User: The target is the bacterial CRISPR-associated endoribonuclease Cas2: MTEKLKKKVVVSYDVPEDKRRTKIHKILKSYGQWVQYSVFECQLTETQYAKLRSRLHKLIKPDTDSIRFYFLCACCFDKIERIGGEQPRNETIFFAE

The starting design is an 89-residue minibinder: SKQAILALIDEMIPLAEEMVIAQRAGDDRRVRRLGRKIYRLLKRLKRMVRRWDPEYVQDVNIAMNAAEMGDPEYVLSDLQDLKAAIEAN

In silico complex, binder last:
């Protein structure tokens, strides 16, 4: 297994229930950078990604929740444009409602 | 200090295995106790890793999160994966 290569993954989720949404946010903070409500930008090894996917899958309720993983090549990831909002890696989040 | 880092991870792996057993047995008190011990060792590991190769700090943060959330199966596999990654370095 090649641990050097990292996937560039944008994770977006729609989870109405507060407790599950808070848990998902906490997990994602360890895996990536919070960039907007319910959106994270992550750079993950294959192993890290498999773990993240497994952890999130165990938490969601498929009837009400959704999570999307957008895999980007390096050039596309570097071209992500921001209008407004905060810079990646500058955000620290406590439990905010 | 690669050897010191790997030794600390090796100290934690049996504790994580014990934590999994305790969780399966429903021994919540033991799970919490082991979790706190592992978390303290992970904080020490984080300082060592930051000095040695900061690229691995994310891996330590992932394990700390799993420990904080009471997910010992993920703590164990996170430690095993980190060990393998550092050994391959």
């Amino acid at each position: 297994m090649t641990e050097k290569l990292k996937k560039k993954v944008v994770v977006s989720y729609d989870v109405p229930e507060d407790k599950r949404r808070t848990k998902i946010h906490k997990i994602l903070k360890s895996y990536g950078q919070w960039v907007q409500y319910s959106v994270f930008e992550c750079q993950l090894t294959e192993t890290q990604y498999a773990k993240l996917r497994s952890r999130l899958h165990k938490l969601i309720k498929p009837d009400t929740d959704s999570i999307r993983f957008y895999f980007l090549c390096a050039c596309c990831f570097d071209k992500i444009e921001r209008i407004g909002g905060e810079q990646p890696r500058n955000e620290t989040i406590f439990f905010a409602e | 200090s690669k050897q010191a880092i790997l030794a600390l991870i090796d100290e934690m792996i049996p504790l994580a295995e014990e934590m999994v057993i305790a969780q399966r047995a429903g021994d919540d008190r033991r799970v919490r106790r082991l979790g706190r011990k592992i978390y303290r060792l992970l904080k020490r590991l984080k300082r060592m890793v930051r000095r040695w190769d900061p690229e691995y700090v994310q891996d330590v943060n992932i394990a700390m999160n799993a420990a904080e959330m009471g997910d010992p199966e993920y703590v164990l596999s996170d430690l095993q994966d980190l060990k393998a990654a550092i050994e391959a370095n």

How does it sit?

Model: Binder helix 3 lies across the target's K23, K26, I27, S30, Y31 and Q48, while helix 4 faces its basic K51, R55 and K58. Every structure and change in binding here is computed, not measured.

User: Substitutions are in the binder, and the partners I name are the target's. The first round makes E55Y, Y74D and A85E. E55 grazes K6, Y74 hydrogen-bonds to S54 and K58 and rests on R55, and A85 has no partner. True or false: these favor binding.

Model: True, by a large predicted margin. Y55 packs on target K6, D74 forms salt bridges with target R55 and K58, and E85 has no steady contact. An acid plausibly suits that basic patch, though credit cannot be divided. This becomes the reference.

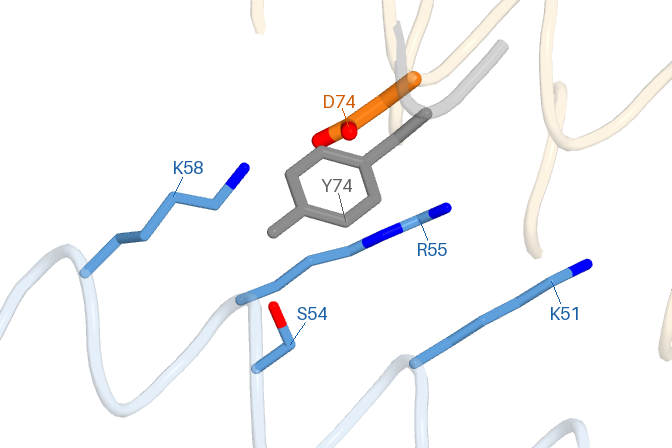
Y74D near target K51, S54, R55 and K58, with the old side chain gray, the new orange and target residues blue. Only one of the repeated predictions is pictured each time, with dashes for its possible hydrogen bonds; some don't hold up in repeat predictions, and the text doesn't count them.

User: Neither D53, in a loop, nor V75, in helix 4, holds the target. Does D53Q with V75L retain, exceed or fall short of the reference's binding?

Model: It exceeds it in the prediction and becomes the reference. Q53 reaches target M1, while L75 stays unengaged. Binder Y55 adds packing on target M1 and E3 and a hydrogen bond to K4's backbone, so a better grip on the N-terminus may explain it.

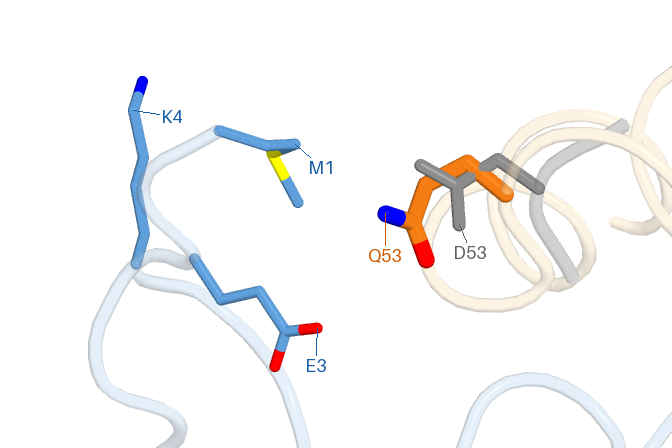
D53Q beside target M1, E3 and K4.

User: D74 pairs with target R55 and K58, D78 with K51 and R55, and D81 with K51. Are D74N, D78T and D81V likely to make the binder stickier?

Model: No, likely far less sticky. No reliable pose emerges, so new contacts are unknown. Neutralizing these acids probably removes the attraction to the basic patch.

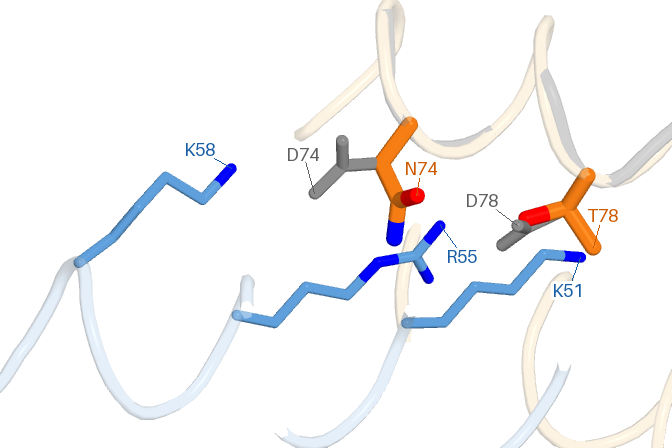
D74N and D78T laid onto the earlier pose, near target K51, R55 and K58.

User: Y55 holds the target's N-terminus, and Q58 hydrogen-bonds to K6 and Y31's backbone. Any binding penalty from Y55R with Q58F?

Model: Yes, a predicted penalty. The arginine finds no lasting partner, perhaps repelled by the target's lysines. F58 packs against target Y31, L44 and Q48, but cannot make glutamine's side-chain hydrogen bonds.

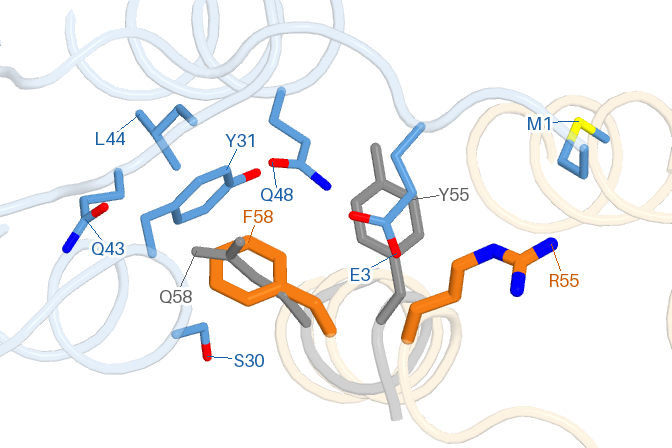
Q58F and Y55R with target M1, E3, Y31, L44 and Q48.

User: Q53 touches target M1, E68 touches K26, and D81 pairs with K51. Could you check whether Q53A, E68R and D81S give the target a stronger partner?

Model: A weaker one is predicted. A53 and R68 lose contact, and S81 offers target K51 a hydrogen bond in place of a salt bridge. Added positive charge probably suits these lysines poorly.

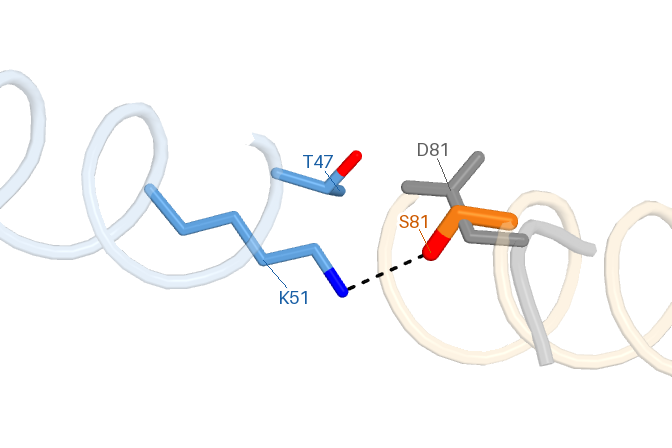
D81S beside target T47 and K51.

User: In helix 3, N61 skims target S30 and I93, while N65 touches S30 and hydrogen-bonds to K26's backbone. Would you expect N61H with N65T to destabilize the complex?

Model: No, it is likely stabilized, and this becomes the reference. H61 packs on target F95 and hydrogen-bonds to its backbone. T65 packs on I27 and hydrogen-bonds to S30, and binder V57 gains target A96. Histidine's ring and threonine's methyl seem to add packing while preserving polar bonding.

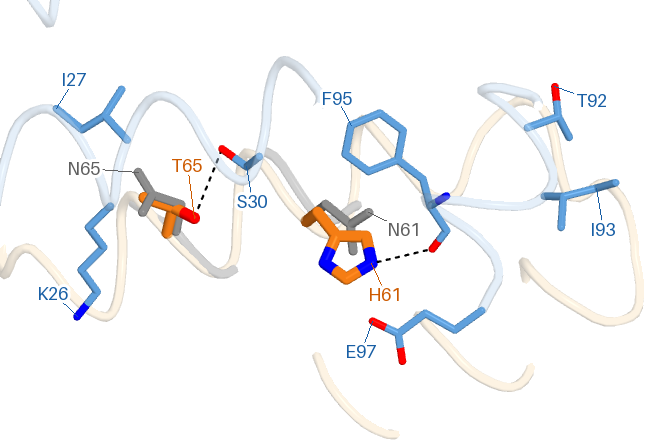
N65T and N61H with target K26, I27, S30 and F95.

User: Y56 brushes target M1, and V57 sits against F95 and A96. True or false: Y56P with V57A favors binding.

Model: False; the pair is predicted to disfavor it. A57 keeps those partners, but P56 has none, and binder Q53 loses target M1. Proline may disturb the start of helix 3, and alanine buries less surface.

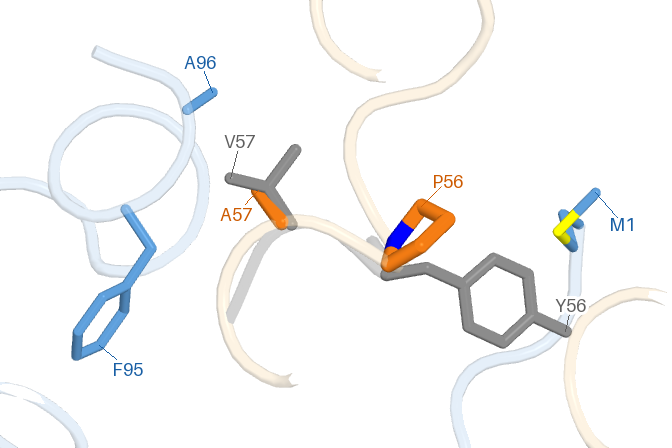
V57A and Y56P near target M1, F95 and A96.

User: R50, in helix 2, packs on target A96 and hydrogen-bonds to its backbone. Y56 again only brushes M1. How does R50E with Y56R compare with the reference?

Model: Its computed binding falls far short. E50 still touches target A96 without the hydrogen bond, and R56 is unengaged. Glutamate cannot donate that bond and may be repelled by the target's acidic C-terminus.

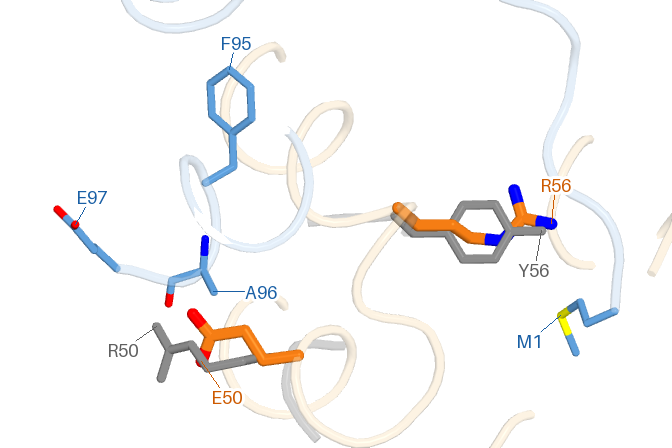
R50E and Y56R near target M1, F95, A96 and E97.

User: Are Y55R, V57I and D74N likely to make it stickier? The old residues hold the target's N-terminus, F95 and A96, and R55 and K58, respectively.

Model: No, likely much less sticky. The arginine shifts to target T2, and I57 keeps valine's partners. N74 touches target R55 without salt bridges. Losing the ring and the charge probably matters most.

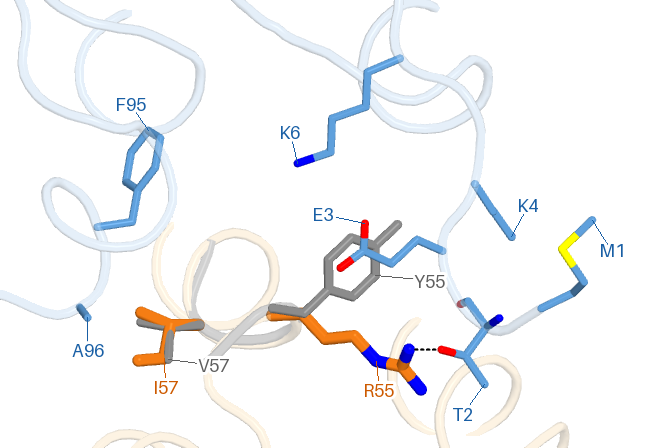
Y55R and V57I with target M1, T2, K6, F95 and A96.

User: Y55 covers target M1, E3 and K6, H61 holds F95, and E68 pairs with K26. Any penalty from Y55F, H61K and E68P?

Model: Yes, a large one in the model. F55 touches only target K4 and K6, K61 leaves F95 for a backbone hydrogen bond with S30, and P68 lets go. The missing hydroxyl, missing histidine ring and helix-straining proline could each contribute.

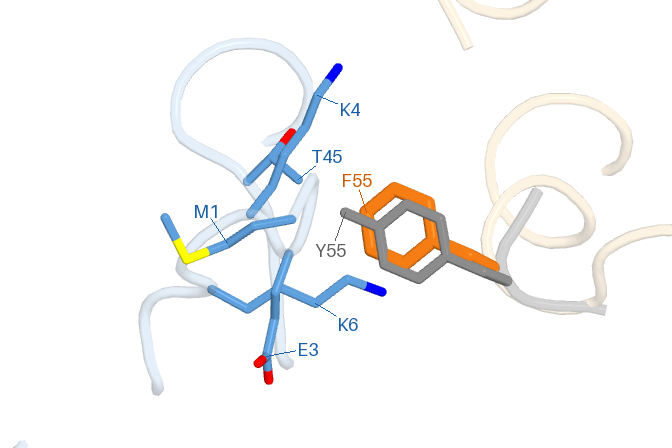
Y55F beside target M1, E3, K4 and K6.

User: R50 holds target A96, H61 holds F95, and T65 meets I27 and S30. Do R50K, H61N and T65N make a stronger partner?

Model: No, a weaker one, by prediction. K50 disengages, and the restored asparagines gather around target S30, with N65 also touching K26 and I27. Binder V57 loses F95 and A96 too, suggesting that the target's C-terminal tail slips free.

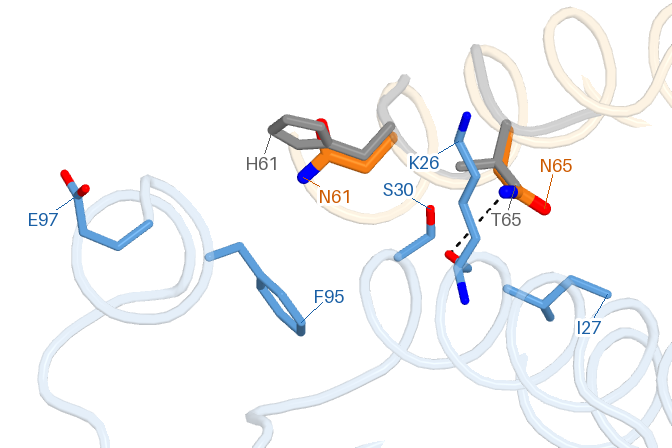
T65N and H61N with target K26, I27, S30 and F95.

User: K46 grazes target F95 and E97. Q58 now touches F95 and hydrogen-bonds to the backbones of S30 and Y31. Would K46A with Q58F destabilize the complex?

Model: Yes, greatly, the prediction says. A46 touches nothing, and F58 again lies against target Y31, L44 and Q48 as the tail contacts loosen. Both rounds with F58 suggest that bulk cannot replace those hydrogen bonds, though neither isolates it.

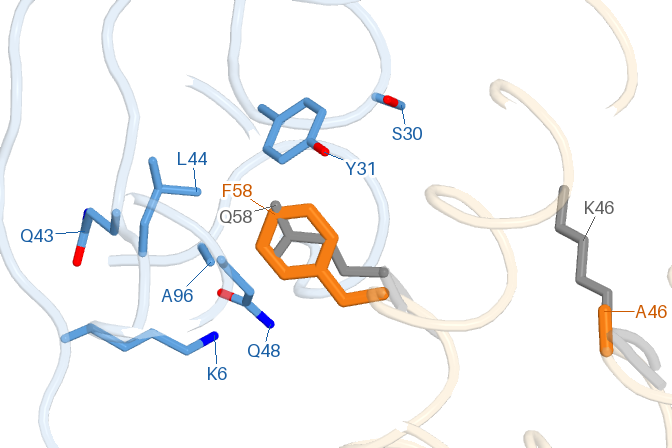
Q58F and K46A with target S30, Y31, L44, Q48 and A96.

User: I5, in helix 1, has no target partner. T65 meets I27 and S30, and D74 pairs with R55 and K58. True or false: I5V, T65L and D74E favor binding.

Model: False; predicted binding drops sharply. V5 stays unengaged, L65 packs on target K26, I27 and S30 without hydrogen bonding, and E74 only skims K51 and R55. Position 74 may need aspartate's length as well as its charge.

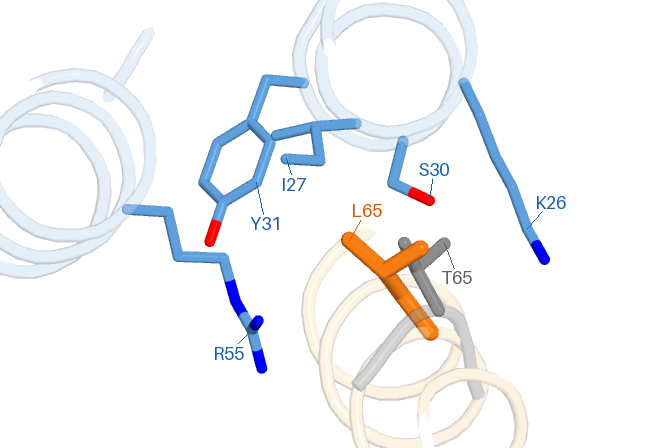
T65L among target K26, I27, S30 and Y31.

User: I62 nestles against target S30, Y31 and Q48, and E85 now pairs with K4. Does I62P with E85D retain the reference's binding?

Model: It falls far short in the model. D85 keeps the salt bridge, while P62 loses target Q48. A proline in the middle of helix 3 is the likelier cause, since it interrupts the helix's backbone hydrogen bonding.

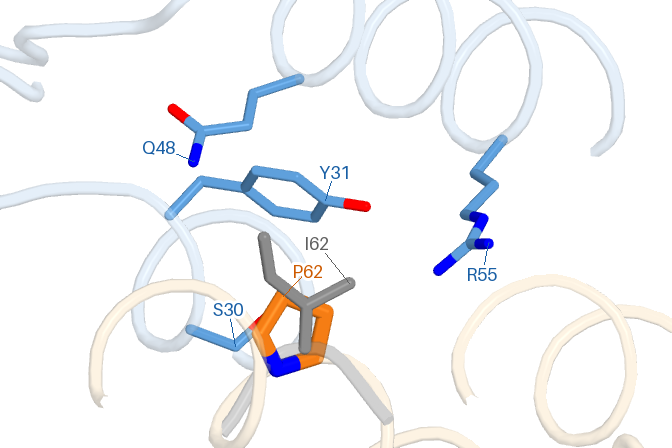
I62P beside target S30, Y31 and Q48.

User: With I62 against target Y31, and D74 and D78 on the basic patch, are I62S, D74E and D78K likely to make it stickier?

Model: No, likely far less sticky, and the pose is too uncertain to read contacts from. Serine presumably sacrifices hydrophobic packing, while lysine brings a like charge toward target K51 and R55.

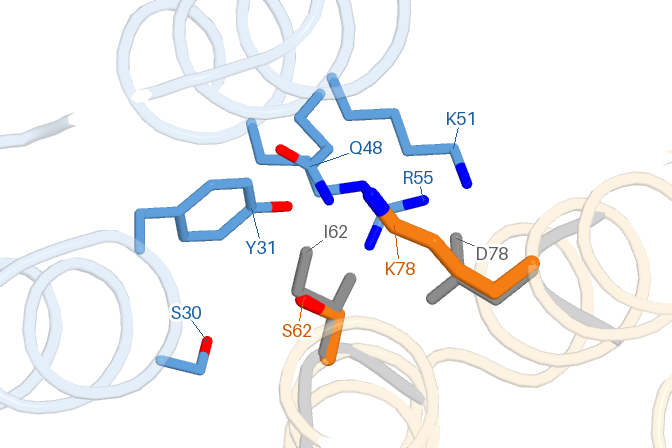
I62S and D78K laid onto the earlier pose, near target Y31, Q48, K51 and R55.

User: H61 packs on and hydrogen-bonds to target F95, and A66 just reaches R55. Any penalty from H61L with A66F?

Model: Yes, one is predicted. L61 keeps the packing but not the hydrogen bond. F66 contacts target I27 and R55, while binder T65 loses I27, so the ring may crowd its neighbor.

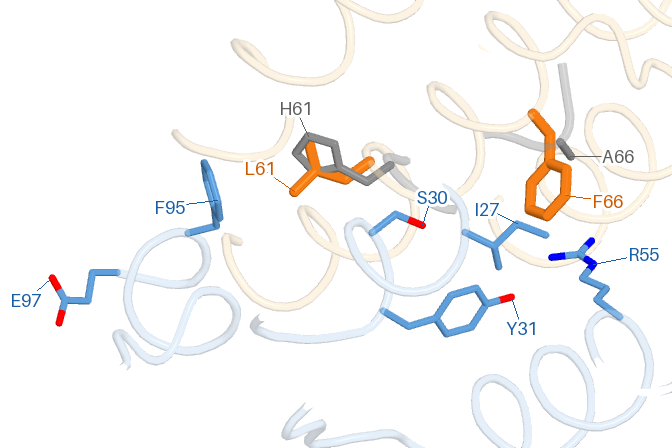
H61L and A66F with target I27, R55 and F95.

User: K46 grazes the target's tail, V57 packs on it, and D74 pairs with R55 and K58. Do K46A, V57H and D74Y give a stronger partner?

Model: No, a much weaker one is expected. A46 and H57 make no lasting contact, and Y74 rests on target R55 without salt bridges. This fits a preference for aspartate at 74, although the loosened tail could also contribute.

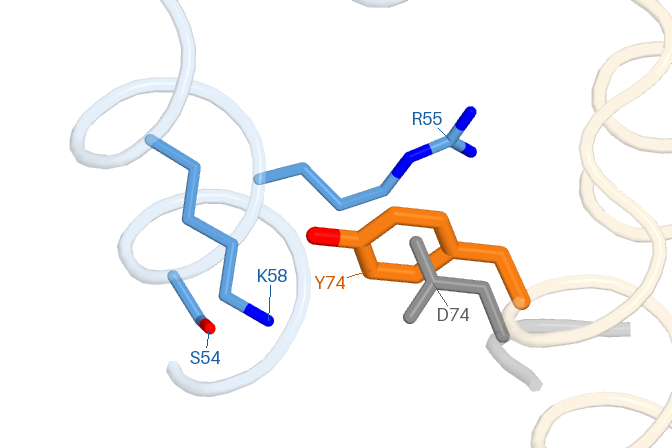
D74Y near target S54, R55 and K58.

User: K46 and V57 sit as before, and D78 pairs with target K51 and R55. Would you expect K46H, V57M and D78Q to destabilize the complex?

Model: Yes, it is likely much less stable. H46 and M57 are unengaged, and Q78 only brushes target Y31 and K51. The lost charge and a poor fit at 57 are plausible causes.

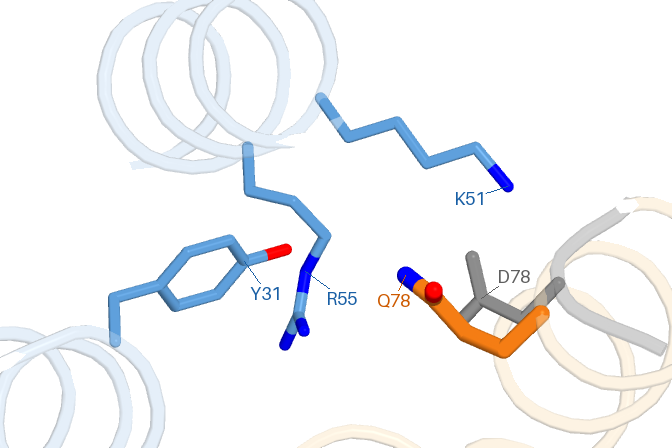
D78Q near target Y31, K51 and R55.

User: Which design comes out best, and what does this target want?

Model: The reference from round six, predicted to bind far better than the start, with a confidently modelled interface. It carries D53Q, E55Y, N61H, N65T, Y74D, V75L and A85E: SKQAILALIDEMIPLAEEMVIAQRAGDDRRVRRLGRKIYRLLKRLKRMVRRWQPYYVQDVHIAMTAAEMGDPEDLLSDLQDLKAEIEAN

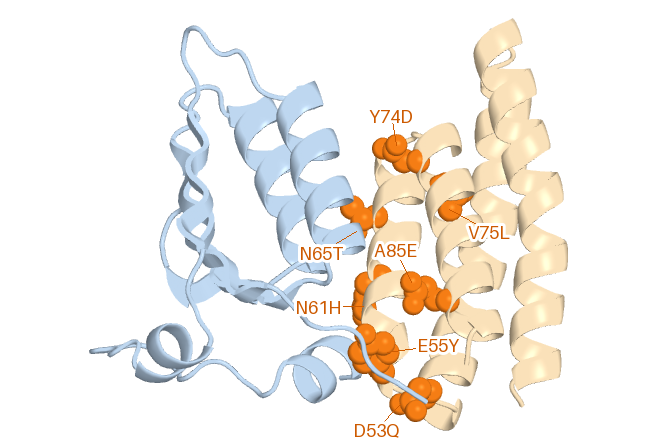
The final complex, target pale blue and binder pale orange, with side chains that differ from the start as orange spheres.

The predictions favor acids facing the target's basic residues: binder D74, D78 and D81 against K51, R55 and K58, with E68 against K26. In the middle, they favor hydrophobic I62 on target Y31, with Q58 and compact T65 hydrogen-bonding around S30. Binder Y55 and Q53 hold the target's N-terminus, while R50, small hydrophobic V57 and the hydrogen-bonding ring of H61 hold F95 and A96.

They disfavor neutralizing or reversing those acids, lengthening D74, putting proline in helix 3, and trading hydrogen bonds for hydrophobic bulk at 58, 61 or 65. Every round combines substitutions, so each single-position preference remains an inference.